Researcher: An arginine on a strand stands out at this site, its long, charged side chain lying near a patch of greasy helical residues. The target is a phage tail assembly protein from Desulfocurvibacter africanus, possibly just one domain of it, and the binder is a nanobody.

Target: MSDIRSITLDTPVDVDGQKTSQLSLRVSRKVRDRLAAARLARESYGREHGNEETEICLFAVLAGVPVQSIEELEIADYAKLQEAYAGDGFLSRSPSSGGPSSPSAATQAGD

Starting nanobody: EVQLQASGGGFVQPGGSLRLSCAASGSTSKIYNVGWFRQAPGKEREFVSAIESYYYDESYYADSVKGRFTISRDNSKNTVYLQMNSLRAEDTATYYCAPLAGLNLGGEYDYWGQGTQVTVSS

Predicted complex (target, then binder):
Amino acid sequence: MSDIRSITLDTPVDVDGQKTSQLSLRVSRKVRDRLAAARLARESYGREHGNEETEICLFAVLAGVPVQSIEELEIADYAKLQEAYAGDGFLSRSPSSGGPSSPSAATQAGD
Amino acid sequence: EVQLQASGGGFVQPGGSLRLSCAASGSTSKIYNVGWFRQAPGKEREFVSAIESYYYDESYYADSVKGRFTISRDNSKNTVYLQMNSLRAEDTATYYCAPLAGLNLGGEYDYWGQGTQVTVSS
Repeated sequence: MSDIRSITLDTPVDVDGQKTSQLSLRVSRKVRDRLAAARLARESYGREHGNEETEICLFAVLAGVPVQSIEELEIADYAKLQEAYAGDGFLSRSPSSGGPSSPSAATQAGD
Repeated sequence: EVQLQASGGGFVQPGGSLRLSCAASGSTSKIYNVGWFRQAPGKEREFVSAIESYYYDESYYADSVKGRFTISRDNSKNTVYLQMNSLRAEDTATYYCAPLAGLNLGGEYDYWGQGTQVTVSS
């Protein structure tokens, strides 16, 4: 089922010594991805991490890159990941409810 | 920089099978993400299959090969295989493998090597 979204970065990032201007984000509905993100967040940021750190780790899991590669993204490029993921409403930050990472409801923003 | 070499191509009749290999040369470093791509004459290079092992094993297939091809890995040999069954004439192409920077299925890789030819013809 995985829907893969390709994201073109304005600023290339390093992935294990390889510079890339493209990331592919697996837009997944599988619980295992969220569990992997939670584990990675505890390992990378400790038990008292916030939602922002969990989201960074989720994107690392969904893109198959080290956490550092997501941390190194410029804010504008990080927002592209948020929009690509929130396009199906999974982590969307709607104007009426607010969320940790999306500026608007994703069902209208994707295109 | 790790270089991957594809091998195992050949001539096969429709309905036949081949197994391609993708092995690192001159390196002992584990390659976590490997993609297979192919290019037929007169067509653009296209994604075939990938294996991602960074956080857990995950396999991906283009719709055109799903159910017929199986990607696998032998960690003891640092080798990735593409088992191709029920081959069709449209599978005729040069097949390439490459290390992926994360799950980058678009094939962002500067050097593809010579690849291995797969020809499916009666």

Modeller: That arginine is the target's Arg26, numbering sequentially along each chain rather than by an antibody scheme. All the structures and outcomes here are computed, not measured. Each step alters the running best and is compared with it.

Researcher: Is phenylalanine in place of the binder's Tyr55, in CDR2, worth trying?

Modeller: Probably not; binding is predicted to fall. Tyr55 rests against the target's Leu40, Ala60, Val61 and Val65 and hydrogen-bonds to the Val65 backbone. Phenylalanine keeps the ring but has no reliable placement, suggesting that the hydroxyl anchors the ring in this greasy patch.

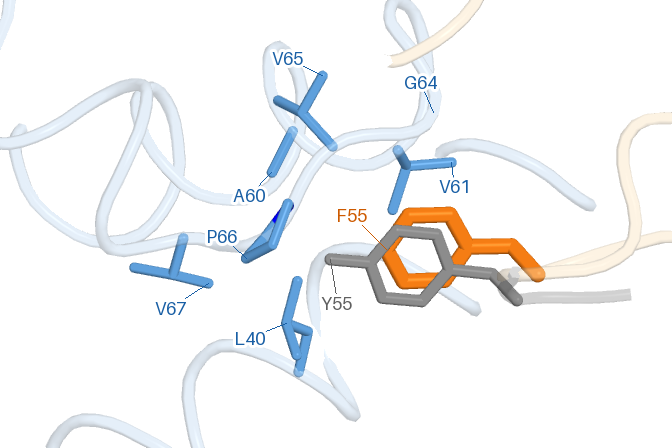
Phenylalanine in place of Tyr55 near the target's Leu40, Val61 and Val65, with the old side chain gray, the new one orange and target residues blue. The close-ups each come from a single predicted structure, whose polar contacts are dashed; the text goes by what most predictions agree on, which may be fewer bonds.

Researcher: Before I order arginine in place of Tyr55, does it hurt binding?

Modeller: Yes, predicted binding suffers, and the docking becomes uncertain. Arginine can donate hydrogen bonds, but it probably brings an unwelcome charge among hydrophobic side chains.

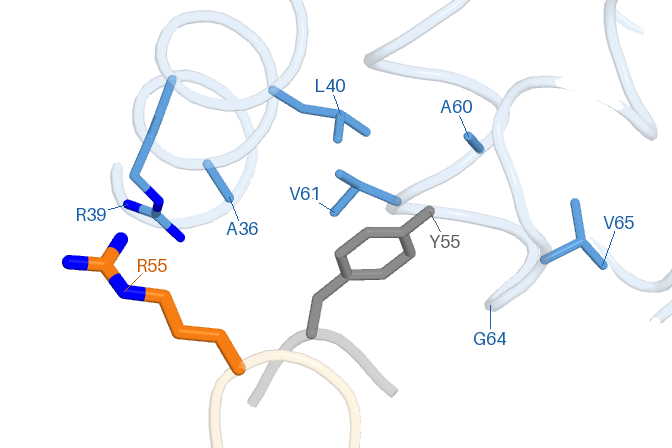
Arginine in place of Tyr55, with the target's Leu40, Ala60 and Val61.

Researcher: Would methionine in place of the binder's Tyr54 make a stronger or weaker candidate?

Modeller: Weaker, the prediction suggests. Tyr54 hydrogen-bonds to the target's Asp16 and leans on Pro66. Methionine cannot replace that bond and is very flexible, but with no dependable complex, the cause stays open.

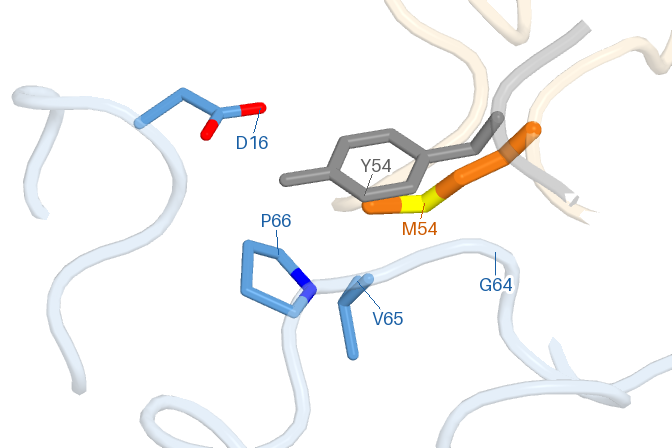
Methionine in place of Tyr54, with the target's Asp16 and Pro66.

Researcher: True or false: arginine in place of Leu103, in CDR3, weakens the binder.

Modeller: True, as modelled. Leu103 lies against the target's Arg26 and Ala63, while its backbone bonds to Ser24 and Ala63. The variant finds no convincing fit, plausibly because it puts a positive charge beside Arg26.

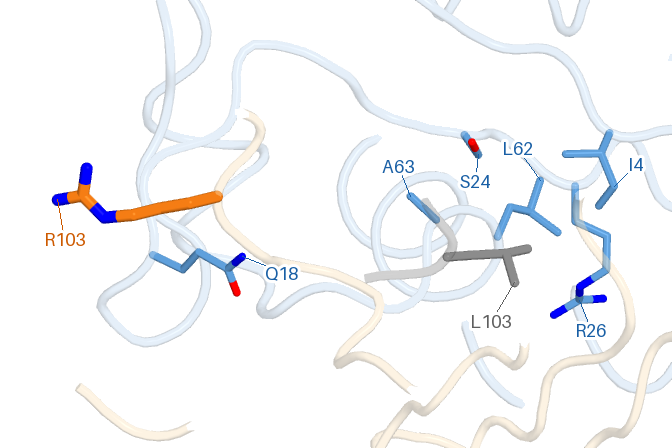
Arginine in place of Leu103, with the target's Ser24, Arg26 and Ala63.

Researcher: Would asparagine in place of Tyr56, plus tyrosine in place of Glu108, improve the running best?

Modeller: No, a predicted setback. The binder's Tyr56 covers the target's Arg32, Ala36 and Val61 and bonds to Arg26 and Asp33, while Glu108 bonds to Thr20, Ser21 and Gln22. Neither replacement is placed with confidence. Losing the ring may matter, but both mutations come together.

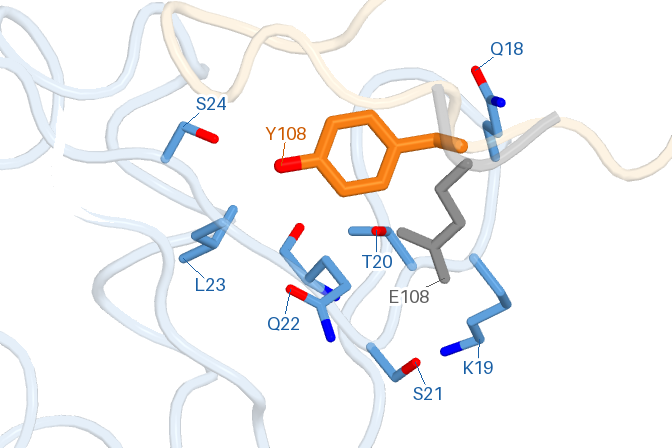
Tyrosine in place of Glu108, with the target's Thr20, Ser21 and Gln22.

Researcher: I'm thinking about histidine in place of Asn104, in CDR3. Worth it?

Modeller: Probably not; weaker binding is expected. Asn104 hydrogen-bonds to the backbone of the target's Gln22. Histidine leaves the complex poorly defined, perhaps because its ring cannot match the small amide's geometry.

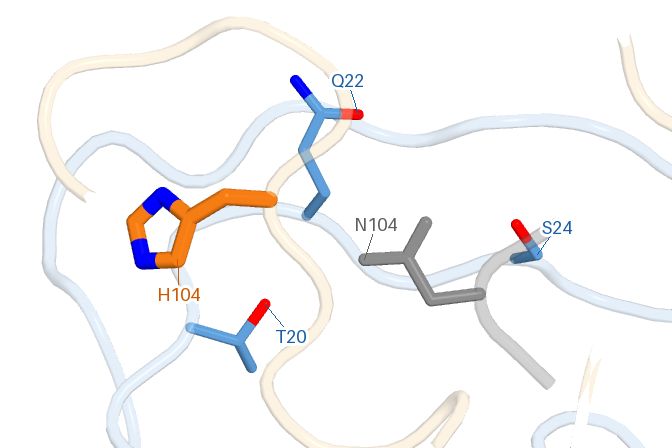
Histidine in place of Asn104, with the target's Thr20, Gln22 and Ser24.

Researcher: Does glutamine in place of the binder's Glu108 hurt?

Modeller: No, it is essentially neutral in the prediction, and the running best stays. The bonds to the target's Thr20, Ser21 and Gln22 disappear, and glutamine makes no lasting contact, while the binder's framework Tyr60 gains one with the target's Ile4. Those bonds seem dispensable, perhaps because water serves these polar groups equally well.

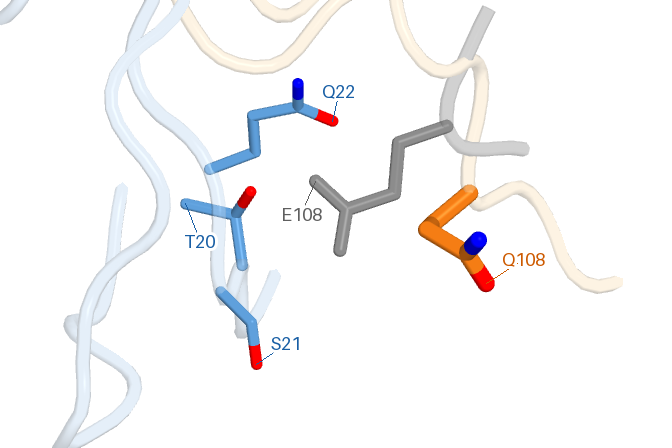
Glutamine in place of Glu108, with the target's Thr20, Ser21 and Gln22.

Researcher: Stronger or weaker with threonine in place of Leu105, in CDR3?

Modeller: Weaker, by the prediction. Leu105 touches the target's Ile4, and the variant has no settled position. Shorter, more polar threonine probably covers that hydrophobic side chain poorly.

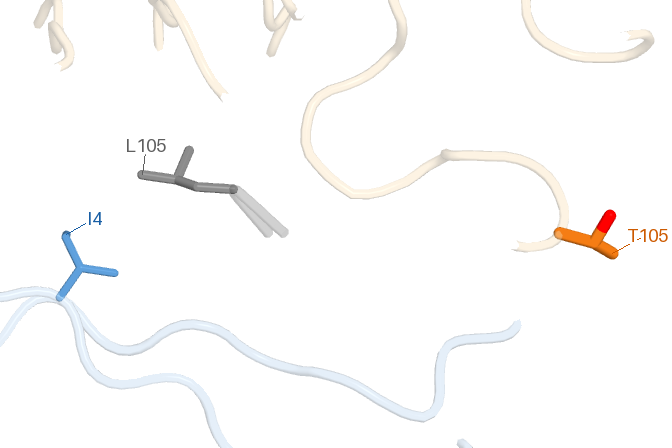
Threonine in place of Leu105, with the target's Ile4.

Researcher: True or false: tyrosine in place of Leu100, with arginine in place of Glu108, weakens the binder.

Modeller: True, binding is predicted to weaken. Leu100 only grazes the target's Gln18, and Glu108's bonds already look expendable, so lost contacts explain little. No clear complex emerges; added bulk or the reversed charge could be responsible.

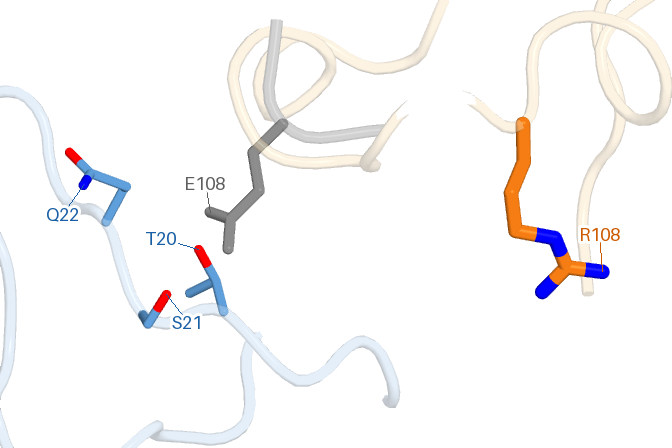
Arginine in place of Glu108, with the target's Thr20, Ser21 and Gln22.

Researcher: Would glutamine in place of Tyr56 and glycine in place of Ala101 improve our hit?

Modeller: No, the predictions show a setback, with uncertain docking. Glutamine removes the ring over the target's Arg32 and Ala36. Glycine removes a methyl group nestled against Val15, Gln18 and Thr20, and may loosen CDR3. Either could be costly.

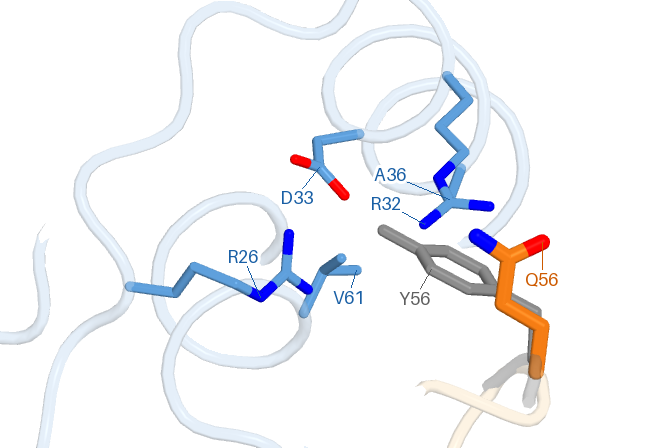
Glutamine in place of Tyr56, with the target's Arg26, Arg32 and Ala36.

Researcher: Is lysine in place of Gly102, with serine in place of Leu103, worthwhile?

Modeller: Probably not; computed binding drops. The binder's Gly102 skims the target's Val15, Ala63, Gly64 and Val65, where lysine may lack room. Serine would cover less of Arg26 and Ala63. Without a trustworthy complex, both are guesses.

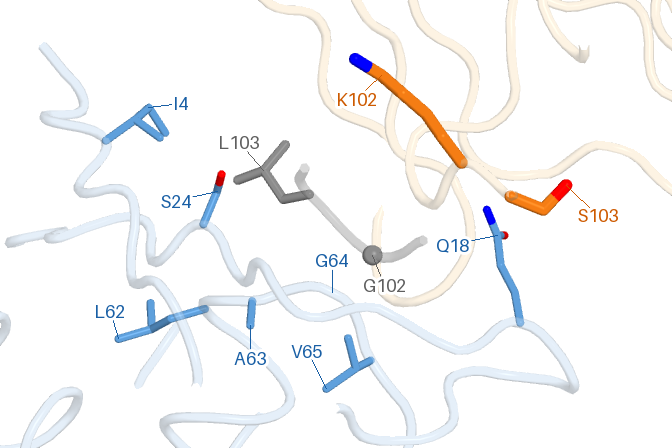
Lysine in place of Gly102 and serine in place of Leu103, with the target's Ser24, Ala63 and Gly64.

Researcher: Before I order glutamine in place of Ala101 with glutamate in place of Leu103, do they hurt?

Modeller: No, predicted binding is about level, so the running best stays. The binder does shift: Gln101 meets the target's Thr20 and Leu23, and Glu103 leaves Arg26 and Ala63 for Lys19. The binder's Glu52 forms a salt bridge with Arg26, and its Phe47 reaches the target's Ile4 as Leu105 lets go. Gains and losses appear to cancel.

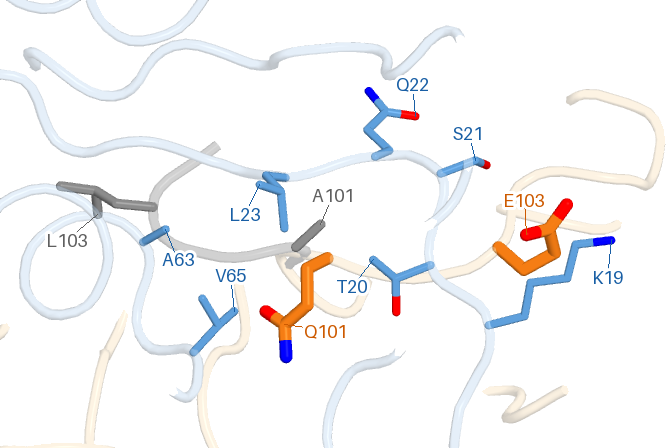
Glutamine in place of Ala101 and glutamate in place of Leu103, with the target's Lys19, Thr20 and Leu23.

Researcher: Stronger or weaker with glutamine in place of both Tyr56 and Asn104?

Modeller: Weaker, as computed, and the fit is unresolved. The ring over the target's Arg32 goes again, and a longer amide may overshoot the Gln22 backbone. Neither effect is isolated.

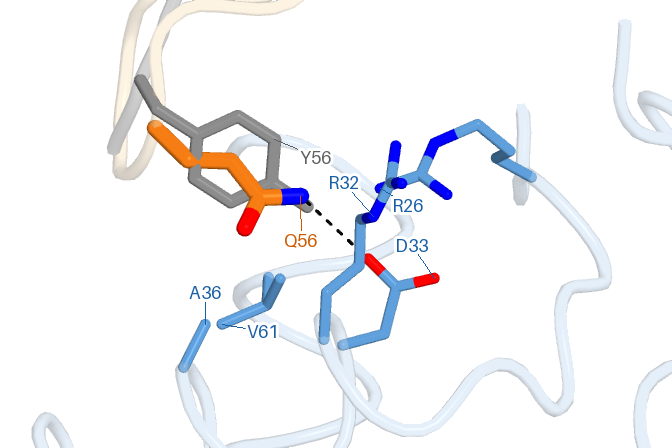
Glutamine in place of Tyr56, with the target's Arg32, Asp33 and Ala36.

Researcher: True or false: phenylalanine in place of Leu105 weakens the binder.

Modeller: False, predicted binding strengthens, and this becomes the running best. Phe105 still meets the target's Ile4, plausibly with a broader hydrophobic face, which fits the threonine result. Around the target's Arg26, the binder's Glu52 gains a salt bridge, Tyr56 trades its hydrogen bond for packing, and Tyr60 stops packing, so the benefit may be partly indirect.

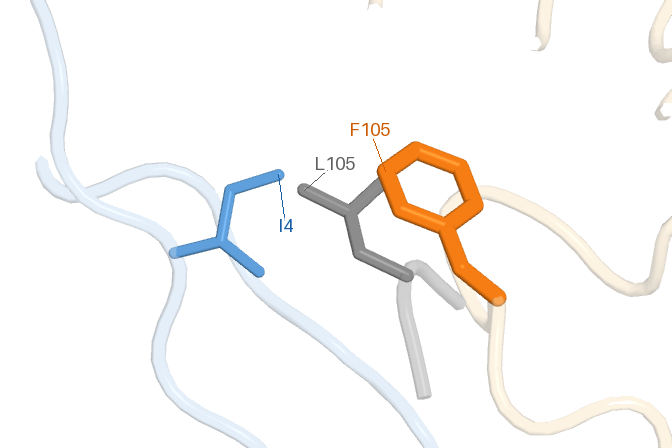
Phenylalanine in place of Leu105, with the target's Ile4.

Researcher: Would asparagine in place of both Asp57 and Gly102 improve on that?

Modeller: No, a large predicted setback, with no credible docking. The binder's Asp57 has no regular target contact, while Gly102 lies close to the target's Ala63 and Gly64. I suspect crowding there, though removing Asp57's charge could also matter.

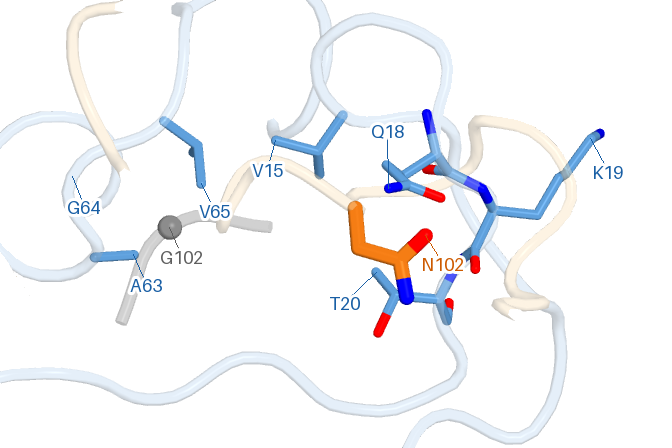
Asparagine in place of Gly102, with the target's Val15, Ala63 and Gly64.

Researcher: How about leucine in place of Ala101 and arginine in place of Leu103?

Modeller: Probably not worth it; binding is predicted to fall sharply. Ala101 fits against the target's Val15 and Thr20, and Leu103 now spans Ile4, Ser24, Arg26 and Ala63. The variant is not reliably placed. Arginine is already unfavorable alone, and leucine may add crowding.

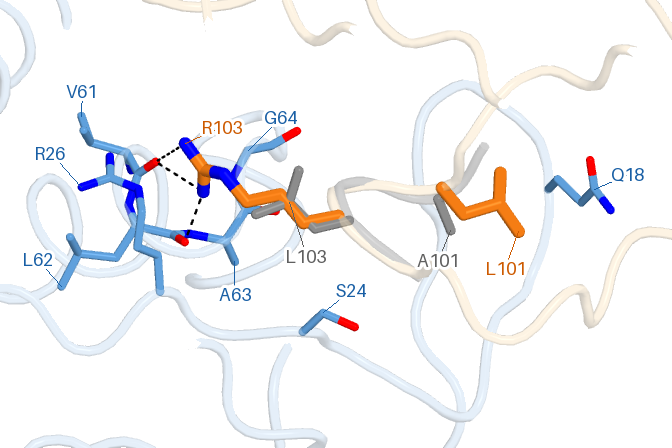
Leucine in place of Ala101 and arginine in place of Leu103, with the target's Gln18, Arg26 and Ala63.

Researcher: Does leucine in place of Tyr54, with isoleucine in place of Pro99, hurt binding?

Modeller: No, the pair is predicted to help, and both join the running best. Leu54 gives up the target's Asp16 but stays against Val65 and Pro66. Ile99 keeps proline's backbone bond to Gln18, and the binder's Asp110 adds another. So Tyr54's hydrogen bond is not essential here. Branched leucine may fit better than methionine, or Ile99 may supply the gain.

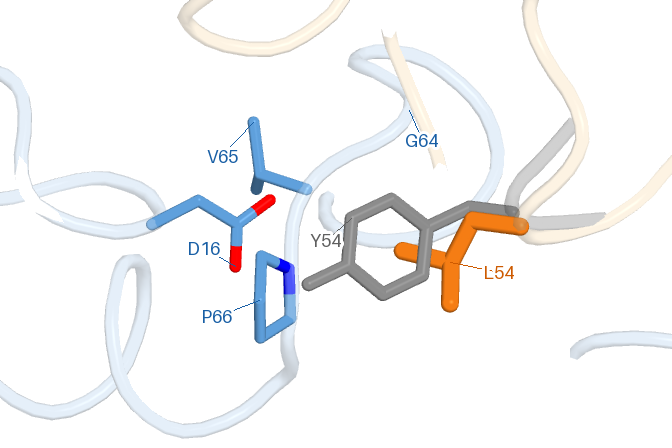
Leucine in place of Tyr54, with the target's Asp16, Val65 and Pro66.

Researcher: Stronger or weaker with asparagine in place of Glu52 and phenylalanine in place of Tyr56?

Modeller: Stronger, the prediction says, and both are carried forward. Position 52 exchanges its salt bridge with the target's Arg26 for a hydrogen bond to the Gly64 backbone, a bond the binder's Asn33 loses. Phe56 lies on Arg32 and Ala36 without tyrosine's hydrogen bonds, and Asp110's bond to Gln18 goes. The ring seems to matter more than its hydroxyl, but the contacts don't fully explain the gain or separate the mutations.

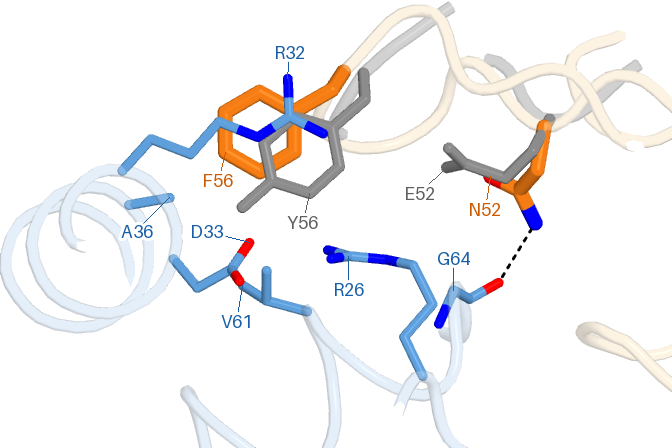
Asparagine in place of Glu52 and phenylalanine in place of Tyr56, with the target's Arg26, Arg32, Ala36 and Gly64.

Researcher: True or false: arginine in place of Tyr55, with alanine in place of Leu100, weakens the binder.

Modeller: True, it is predicted to be far weaker, with no well-defined complex. Tyr55's packing around the target's Leu40 and Val61 is again at stake. Leu100 bonds to Gln18 through its backbone, which alanine could also do, so I suspect mainly the arginine.

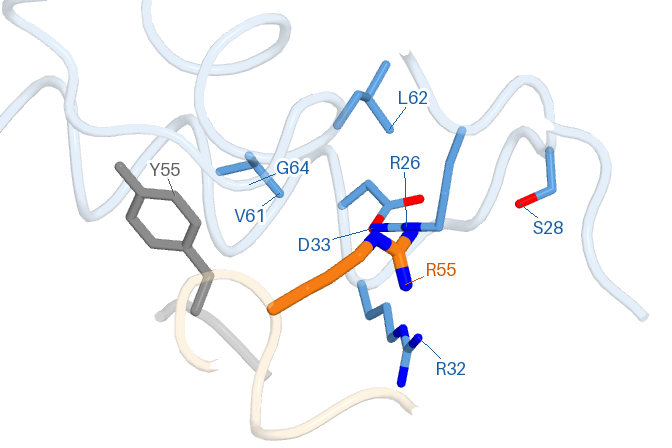
Arginine in place of Tyr55, with the target's Arg32, Val61 and Gly64.

Researcher: Which design is best overall?

Modeller: The one carrying Asn52, Leu54, Phe56, Ile99 and Phe105. It is predicted to bind far better than the start, though its interface is modelled with only moderate confidence.

Final nanobody: EVQLQASGGGFVQPGGSLRLSCAASGSTSKIYNVGWFRQAPGKEREFVSAINSLYFDESYYADSVKGRFTISRDNSKNTVYLQMNSLRAEDTATYYCAILAGLNFGGEYDYWGQGTQVTVSS

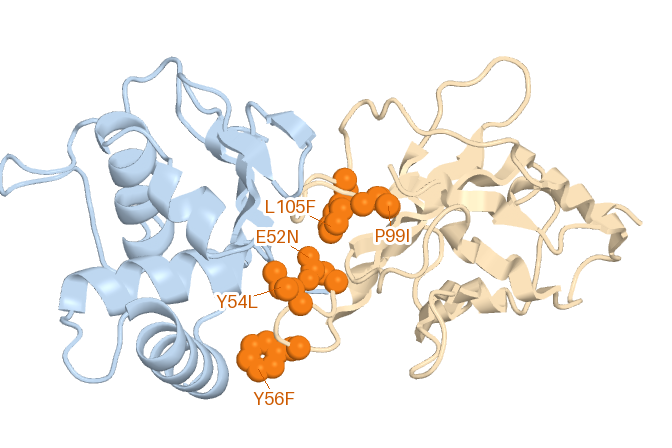
The final complex, with the target pale blue, the binder pale orange and side chains that differ from the start as orange spheres.

Researcher: What does this target want from a binder?

Modeller: The predictions favor hydrophobic cover, held by hydrogen bonds to the target's backbone. In CDR2, that means Tyr55 on the Leu40 and Val61 patch with its hydroxyl bonded to Val65, leucine at 54 against Pro66, and an aromatic ring at 56 over Arg32 and Ala36. Asn52 bonds to Gly64, and Glu58 pairs with Arg32.

In CDR3, they favor small residues at 101 and 102, leucine at 103 against Arg26 and Ala63, and asparagine at 104 for the Gln22 backbone. Phenylalanine is preferred at 105, although Tyr60 is the clearer partner for the target's Ile4 in the final design. Glu108's bonds and a salt bridge to Arg26 look optional. The predictions argue against arginine at 55 or 103, dropping Tyr55's hydroxyl, histidine at 104 and threonine at 105. On the weaker evidence of paired mutations, they also discourage amides at 56 and a side chain at 102.